The target is a peptidyl-prolyl cis-trans isomerase from Acereae, the maple group; the sequence below may be one domain of it. Enzymes of this family interconvert the cis and trans forms of the peptide bond before proline. Everything here, structures and binding effects alike, is a model prediction, not an experimental finding.

Target sequence: MGKTSEKVQGSENIEEKTSEKVNPRVFFDLNIGGHPTGRLVIELFVDTTPIIAENFQALCTSEKGIGRNRMPLHYKGTIFHRMIPSSAFIGGDLTDFNGLGGESIYGDSFADENFVNKHTGPGILSMANTGPDFNDSQFLISNAKNEWLDGTNVVFGQVIEGFDVMKAVEKVGSISSLTSKPVMVANCGQLS

The site combines strand residues (among them Arg82, Ile84, Ile90 and Leu140), a short helical stretch with Trp148 and Leu149, and loops around Asn129, Thr152 and Ile175. It is largely apolar, with a positive charge at Arg82 and polar groups in the loops.

The binder is a nanobody, numbered sequentially along the chain rather than by an antibody scheme.

Starting binder sequence: QVQLQESGGGLVQAGGSLRLSCAASGSITSNNNFGWYRQAPGKEREFVAGITSNGKTHYADSVKGRFTISRDNAKNTVYLQMNSLKPEDTAVYYCAVARPGRGLIYLLLPDQYDYWGQGTQVTVSS

Folding the sequences together gives this model.
């Protein structure tokens, strides 16, 4: 992991500076009950979790096409199938749309990359695994400090814009079959 | 098939302690996650504490610092040590087990537990 911490004054060639990787930004445009509600902008931690970040980024852009389950490797049209108040939103099931499916760009699943980043507060994104080393496309967005998930769910990003949208999602969220409105990723992609 | 039997409930004065046990039998291993839930009259069943196969624990805010969940895999038994009991802790306490391979966040979701015990009554008098 190489970084150039500063530009050398008087150097004629900026290209000799070690190239810095800037964490990419992706977005979700969310509909609640079929109505556009707003955008989440998400920073992906390529600097610490490049394997998971590449997976999430590619699932936002759909650049990997059709997966092994004959479904688009694309978050567009997926829902948040679990919305746990004061805890987290769970989404990203791009094969079954109900929490029982999912697929990564690397195949059906992949290992826990590392546990360097922590669940420090609202907006933290982490993989919603079903056990150790079983990551696919499903993810959590924390709406509280979830330090109890540290060391279990790999943190790979954070919401940097759209906390008002997260609050709107929380207001209609329910774990059960109550008359909550569906929350759907109507569009997604990469900003940077 | 898994069967769960809770024990250790009873009547206790506020400030007292109880230790609940949950004996599991059948197709159970150290890979299962366990939870304790409780239900007071007229209220929904609520999460109390959970423990994963690798020993990670989580507690409801209302009991954190007073209750401790633990497991003894040799005995296939899960415990809930309840200290500094309050009248609002009065409820039927249920042990529950999830199938292997469930991540930690799923401890909070009652429909992720495949088997439930019959419950044990805890009554805390003022």
């Amino acid at each position: 992991m190489g970084k150039t911490s500063e530009k050398v004054q008087g150097s004629e060639n900026i290209e000799e500076k070690t190239s810095e990787k800037v964490n990419p930004r992706v977005f979700f445009d969310l509909n609640i009950g079929g109505h556009p509600t707003g955008r989440l902008v998400i920073e992906l931690f390529v600097d610490t979790t490049p394997i998971i970040a590449e997976n999430f980024q590619a699932l936002c852009t759909s650049e990997k096409g059709i997966g092994r389950n004959r479904m688009p490797l694309h978050y567009k049209g997926t829902i948040f199938h679990r919305m746990i108040p004061s805890s987290a939103f769970i989404g990203g099931d791009l094969t079954d749309f109900n929490g029982l499916g999912g697929e990564s760009i690397y195949g059906d699943s992949f290992a826990d990359e590392n546990f360097v980043n922590k669940h420090t507060g609202p907006g933290i994104l982490s993989m919603a695994n079903t056990g150790p080393d079983f990551n696919d496309s499903q993810f959590l967005i924390s709406n509280a400090k979830n330090e109890w998930l540290d060391g279990t769910n790999v943190v790979f990003g954070q919401v940097i814009e759209g906390f008002d949208v997260m609050k709107a999602v929380e207001k209609v969220g329910s774990i059960s079959s109550l008359t909550s409105k569906p929350v759907m990723v109507a569009n997604c992609g990469q900003l940077s | 098939q898994v069967q769960l039997q809770e024990s250790g409930g009873g009547l206790v004065q506020a400030g007292g302690s109880l230790r609940l046990s949950c004996a599991a039998s059948g197709s159970i291993t150290s890979n299962n996650n366990f939870g304790w839930y409780r239900q007071a009259p007229g209220k929904e069943r609520e999460f109390v504490a959970g423990i994963t196969s690798n020993g990670k624990t989580h507690y409801a805010d209302s009991v954190k610092g007073r209750f401790t969940i633990s497991r003894d895999n040799a005995k296939n038994t899960v415990y809930l040590q309840m200290n500094s009991l309050k009248p609002e802790d009065t409820a039927v306490y249920y042990c529950a087990v999830a199938r292997p391979g469930r991540g930690l966040i799923y401890l909070l979701l009652p429909d992720q537990y495949d088997y439930w015990g019959q419950g044990t009554q805890v009554t805390v008098s003022s």

In the starting model, CDR3 supplies most of the contacts. Its Leu104, Ile105, Leu108 and Leu109 cover the target's apolar surface, and Asp111 forms a salt bridge with target Arg82. From CDR2, Lys56 and His58 reach the target's Asp150 and Trp148.

## Lys56Tyr and His58Ala

Both swaps are in CDR2. The Lys56 side chain hydrogen-bonds to the backbone of target Asp150, and His58 packs against target Trp148.

This variant comes out behind in the prediction, so the parent sequence stays as it is. Tyr56 rests on the target's Pro132 and Thr152 instead, while Ala58 still meets Trp148. The likely cost is the lysine's hydrogen bond, along with the histidine's larger aromatic surface.

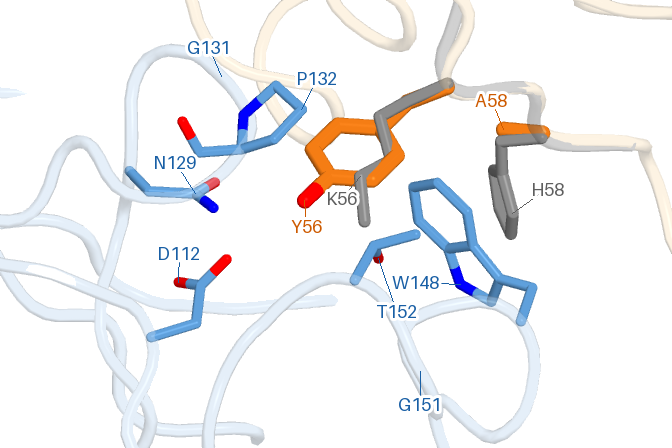
Close-up of Lys56Tyr and His58Ala near target residues Trp148, Thr152 and Pro132, with the old side chains in gray, the new ones in orange and the target's residues in blue. Only one of the repeated predictions is pictured each time, with dashes for its possible hydrogen bonds; the text counts only contacts that most of the models share.

## His58Tyr and Leu104Met

His58 again starts on target Trp148. Leu104, in CDR3, packs against the target's Trp148, Leu149 and Thr152.

The predicted effect is strongly negative, and neither swap is kept. The model finds no reliable placement for this variant, so there are no new contacts to interpret and no way to divide the blame.

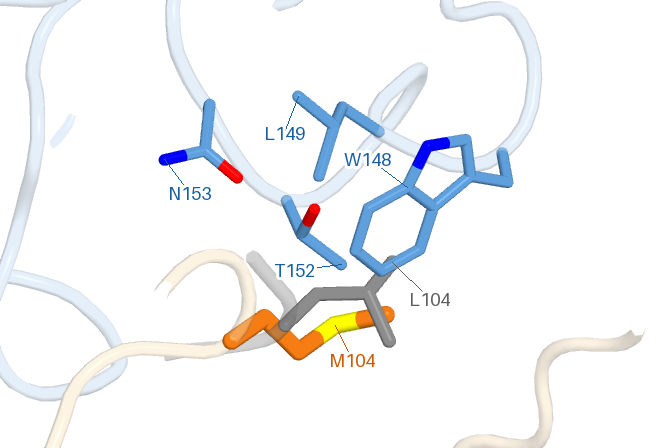
Close-up of Leu104Met near target residues Trp148, Leu149, Thr152 and Asn153.

## Gly103Thr and Leu104Val

These neighbors sit in CDR3. Gly103 makes only slight contact with the target's Asn129 and Thr130, while Leu104 covers Trp148, Leu149 and Thr152.

The pair is predicted to be beneficial, and both swaps enter the parent sequence. Thr103 now packs on target Ala128 and hydrogen-bonds to Asn153; Val104 keeps only Thr152. A plausible reason is that threonine brings a polar group that glycine lacks, though the two effects are not separated.

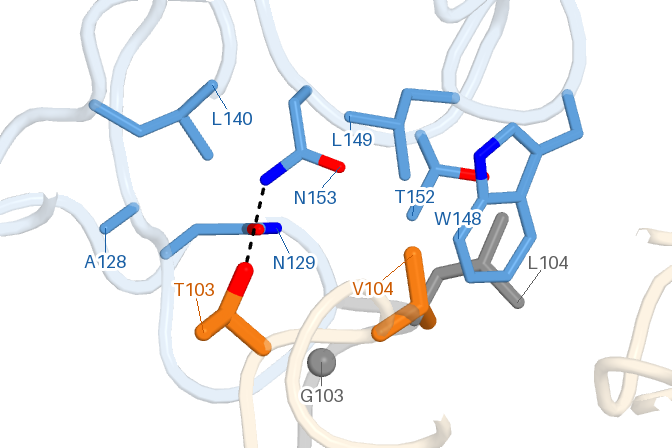
Close-up of Gly103Thr and Leu104Val near target residues Ala128, Asn153, Trp148 and Thr152.

## Ile105Leu and Asp111Thr

In the parent sequence, Ile105 packs on the target's Ile90 and Leu149, and Asp111 holds its salt bridge with Arg82.

A large predicted loss follows, and the parent sequence is unchanged. Leu105 keeps both apolar contacts and adds Leu140, but Thr111 has no steady partner and the whole pose shifts. Threonine carries no charge to pair with the target's arginine, which probably contributes.

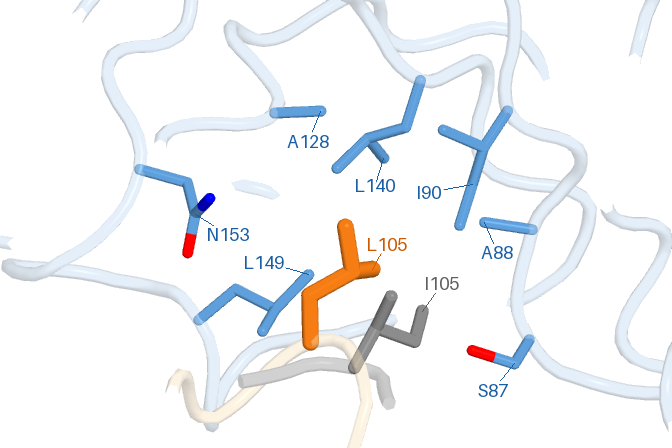
Close-up of Ile105Leu near target residues Ile90, Leu140 and Leu149.

## Asn31Asp, Gln112Glu and Asp114Lys

Asn31 in CDR1 and Asp114 in CDR3 have no steady target contact. Gln112, also in CDR3, only grazes target Arg82.

With all three swaps, the variant comes out ahead in the prediction and becomes the parent sequence. Glu112 packs on Arg82 and forms a salt bridge with it, whereas Asp31 and Lys114 still touch nothing steadily. The new charge pairing is the likeliest source of the gain, even though some hydrogen bonds elsewhere in the loops disappear.

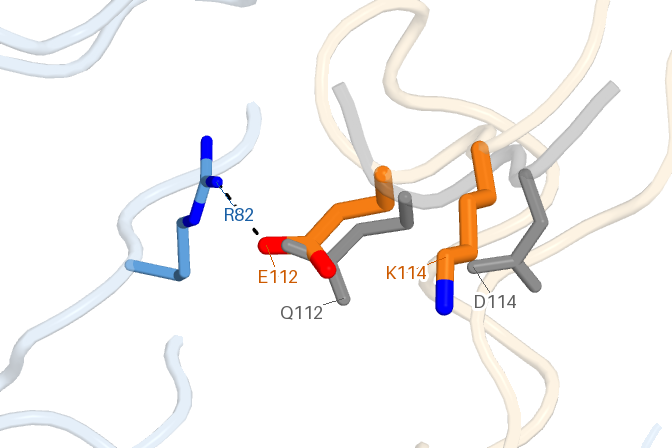
Close-up of Gln112Glu and Asp114Lys near target residue Arg82.

## Lys56Tyr, Arg102Phe and Ile105Leu

Lys56 hydrogen-bonds to the backbone of target Asp150. Arg102 lightly touches Leu100, Asn129 and Thr130, and Ile105 packs on Ile84, Ile90, Trp148 and Leu149.

The combination is predicted to be highly deleterious and is dropped. Tyr56 packs on target Thr152, Phe102 remains marginal and Leu105 loses Leu149. The pose also moves, costing Thr103 its hydrogen bond to Asn153. These scattered losses fit the result, but no single swap can be blamed.

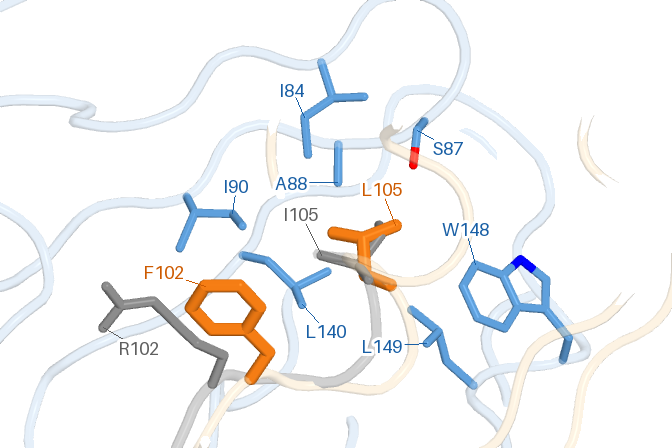
Close-up of Arg102Phe and Ile105Leu near target residues Ile84, Ile90, Trp148 and Leu149.

## Arg102Tyr and Ile105Ala

The starting contacts are the same as before: light ones for Arg102, a broad apolar set for Ile105.

This variant falls far behind in the prediction, leaving the parent sequence in place. No trustworthy pose emerges. Alanine offers much less apolar surface than isoleucine, a probable factor, but the tyrosine's share is unknown.

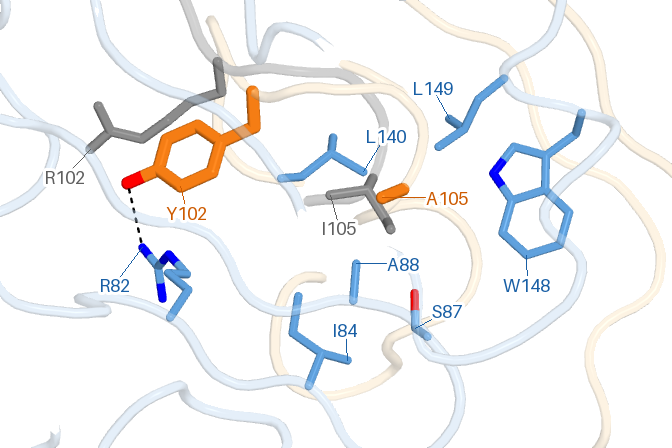
Close-up of Arg102Tyr and Ile105Ala near target residues Ile84, Leu140, Trp148 and Leu149.

## Thr57Arg and Leu109Tyr

Thr57, in CDR2, makes slight contact with target Trp148. Leu109, in CDR3, packs on Arg82, Ile84 and Ile175.

The predicted effect is negative, and by a wide margin; neither swap is carried forward. Again the model cannot place the binder with confidence. Both new side chains are much bulkier than the old ones, so crowding is possible, but the contacts cannot confirm it.

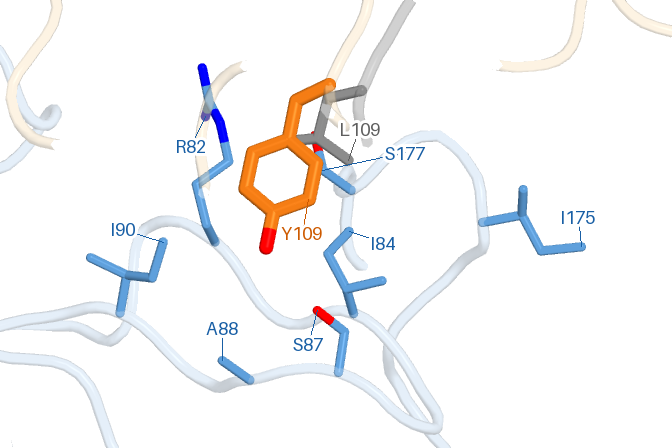
Close-up of Leu109Tyr near target residues Arg82, Ile84 and Ile175.

## Thr52Ile and Leu107Met

Thr52, in CDR2, has no steady target contact, and Leu107, in CDR3, barely reaches Trp148.

Here there is a predicted gain, and both swaps join the parent sequence. Ile52 makes slight contact with the target's Trp148 and Thr152, while Met107 touches nothing steadily. Val104 now also packs on Trp148 and Leu149. Added apolar surface at position 52 may help, but the pair is not resolved.

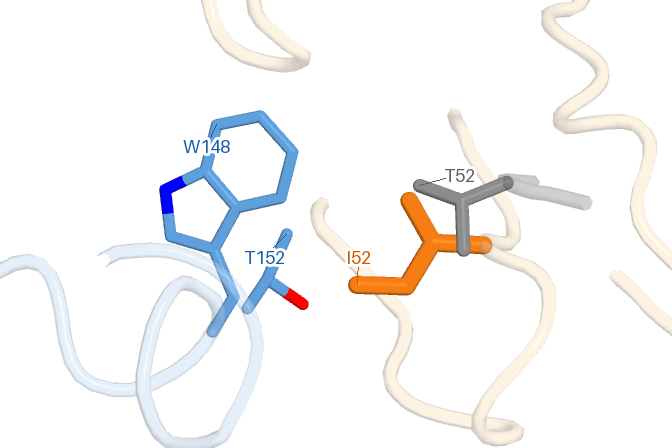
Close-up of Thr52Ile near target residues Trp148 and Thr152.

## Arg102Ile and Thr103Val

In the updated parent sequence, the Arg102 side chain hydrogen-bonds to the backbone of target Gly99. Thr103 packs on Ala128 and hydrogen-bonds to Asn153 and to the backbone of Asn129.

The variant is predicted to be far worse, and the parent sequence stands. Val103 still packs on Ala128 and adds Thr130, but all these hydrogen bonds are gone. Neither new side chain can form them, which is the likely reason.

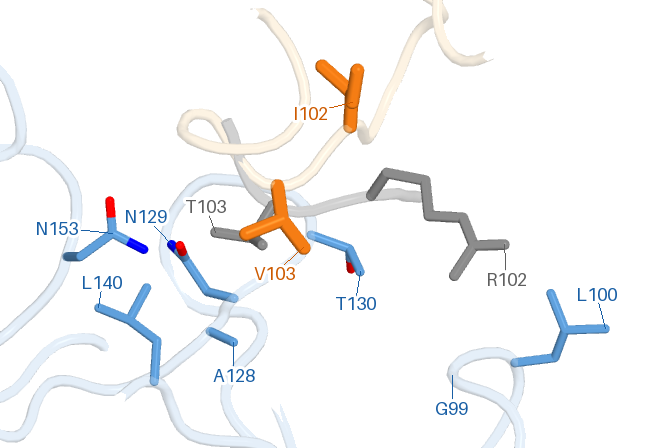
Close-up of Arg102Ile and Thr103Val near target residues Gly99, Ala128, Asn129 and Asn153.

## His58Ala, Gly101Ala and Pro110Thr

His58 packs on target Trp148. In CDR3, Gly101 and Pro110 only brush Thr130 and Ile175.

Taken together, the swaps bring a large predicted loss and are discarded. Ala58 still meets Trp148, Ala101 still brushes Thr130, and Thr110 loses its slight contact. Changes this small do not explain so large a drop.

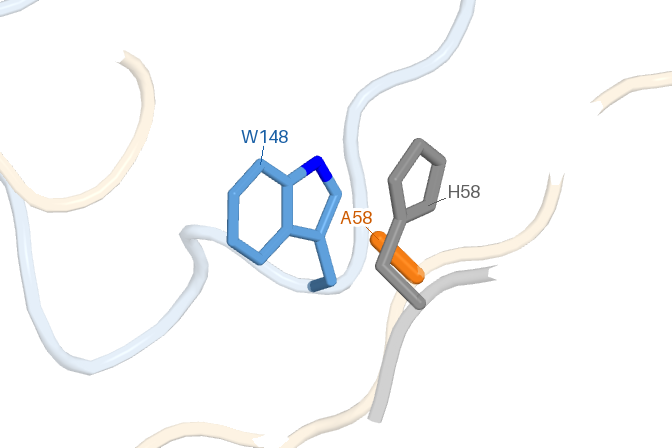
Close-up of His58Ala near target residue Trp148.

## Thr103His and Asp111Gly

Thr103 has its packing on Ala128 and its hydrogen bonds to Asn129 and Asn153. Asp111 pairs with Arg82 and packs on target Ser177.

In the prediction this comes out far behind, so nothing changes in the parent sequence. His103 packs more widely and keeps the bond to Asn153, though not the one to Asn129. Gly111 contacts nothing steadily; losing its negative charge opposite Arg82 is a likely part of the cost.

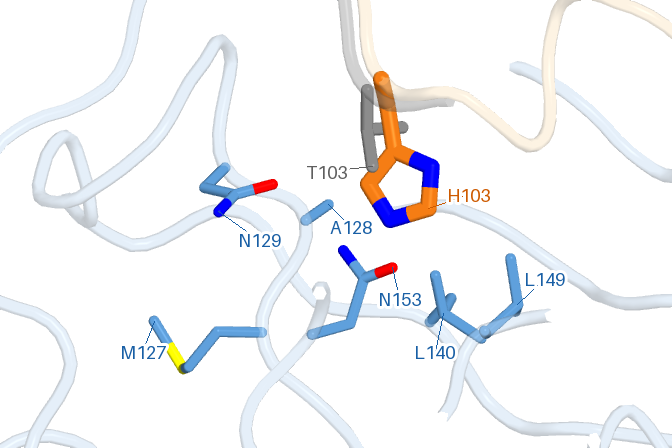
Close-up of Thr103His near target residues Ala128, Asn129, Leu149 and Asn153.

## Gly101Glu and Leu108Arg

Gly101 lightly touches target Thr130, and Leu108 packs on Trp148.

Both swaps are rejected after a strongly negative predicted effect. The model yields no dependable pose. Each swap introduces a charge, and arginine is a poor replacement for an apolar leucine on Trp148, but the individual effects remain unknown.

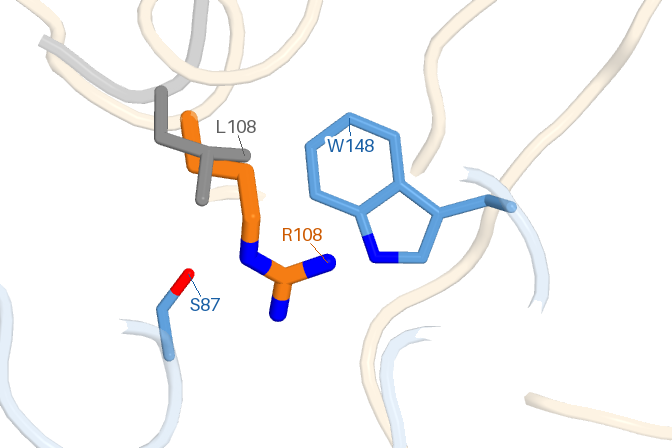
Close-up of Leu108Arg near target residues Ser87 and Trp148.

## Tyr106Glu and Leu109Tyr

Tyr106, in CDR3, hydrogen-bonds to target His81 and packs on Arg82 and Ile90. Leu109 covers Arg82, Ile84 and Ile175.

This is predicted to be severely deleterious, and the parent sequence remains. Once more, no pose can be trusted. Glutamate lacks the aromatic ring that Tyr106 lays against the target, a plausible contributor alongside the bulkier residue at 109.

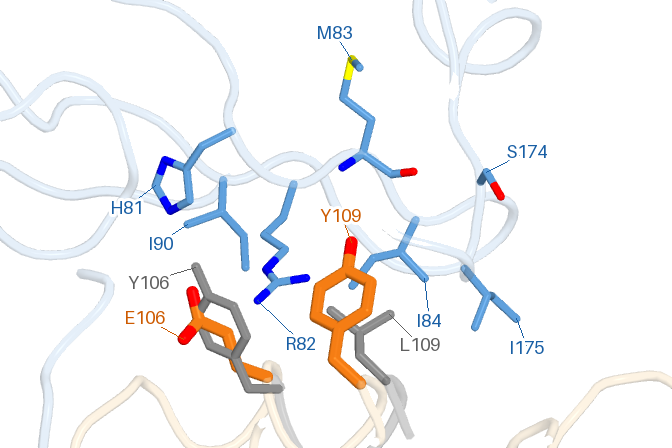
Close-up of Tyr106Glu and Leu109Tyr near target residues His81, Arg82, Ile90 and Ile175.

## Val104Leu and Lys114Asp

Val104 packs on the target's Trp148, Leu149 and Thr152; Lys114 has no steady contact.

The variant comes out behind in the prediction, and its swaps are not adopted. Leu104 keeps Trp148 and Thr152 but loses Leu149, and Asp114 still touches nothing. The larger leucine may fit less well here, although contacts gained by Lys56 and Ile105 leave the explanation incomplete.

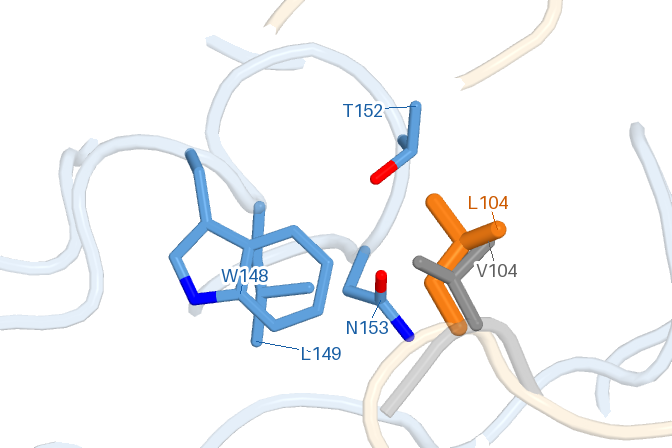
Close-up of Val104Leu near target residues Trp148, Leu149 and Thr152.

## Asn54Ser and Thr103Gly

Asn54, in CDR2, hydrogen-bonds to target Thr152. Thr103 keeps its contacts with Ala128, Asn129 and Asn153.

A predicted loss results, and the parent sequence is retained. Ser54 finds no steady partner, and Gly103 only grazes Asn129 and Thr130. Hydrogen bonds vanish at both positions, which probably accounts for the loss without showing which matters more.

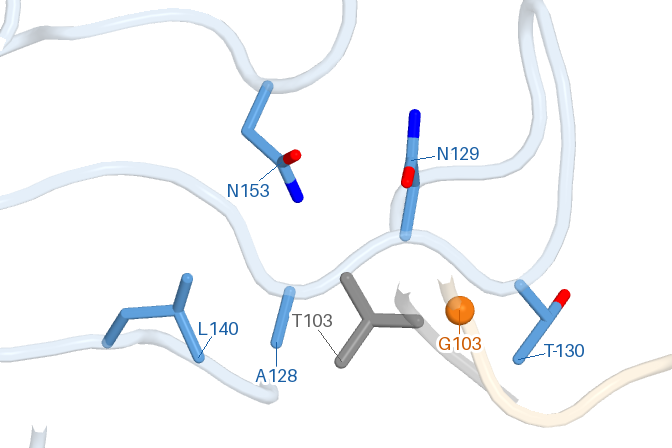
Close-up of Thr103Gly near target residues Ala128, Asn129 and Asn153.

## The best design and what the target wants

The best design is the parent sequence carrying Asn31Asp, Thr52Ile, Gly103Thr, Leu104Val, Leu107Met, Gln112Glu and Asp114Lys. It is predicted to be far better than the starting binder.

Final binder sequence: QVQLQESGGGLVQAGGSLRLSCAASGSITSDNNFGWYRQAPGKEREFVAGIISNGKTHYADSVKGRFTISRDNAKNTVYLQMNSLKPEDTAVYYCAVARPGRTVIYMLLPDEYKYWGQGTQVTVSS

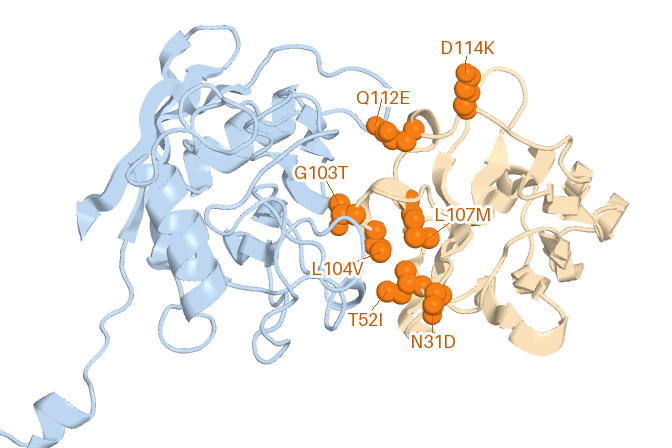
The whole final complex, with the target in pale blue, the binder in pale orange and the side chains that differ from the start as orange spheres.

The predictions favor an apolar CDR3 against the target's strands and Trp148. Ile105, Leu108 and Leu109 are best left alone: leucine or alanine at 105, arginine at 108 and tyrosine at 109 all appear only in variants that fall far behind. Position 104 seems to prefer valine to leucine, and the one variant with methionine there also fails.

Target Arg82 calls for negative charge, supplied by Asp111 and Glu112. Both variants that remove Asp111's charge do much worse. Tyr106 adds aromatic and polar contact nearby, and glutamate looks like a poor substitute.

Near target Asn129 and Asn153, a small side chain that can hydrogen-bond suits position 103. Threonine is favored over glycine, valine and histidine. Arg102 is worth keeping beside it, since phenylalanine, tyrosine and isoleucine all come with large predicted losses.

In CDR2, Asn54, Lys56 and His58 are sensible to retain, with isoleucine at 52. Swaps to avoid include tyrosine at 56 and alanine or tyrosine at 58. Nearly all these swaps were modelled in combination, so each lesson about a single position is a lead to test, not a settled rule.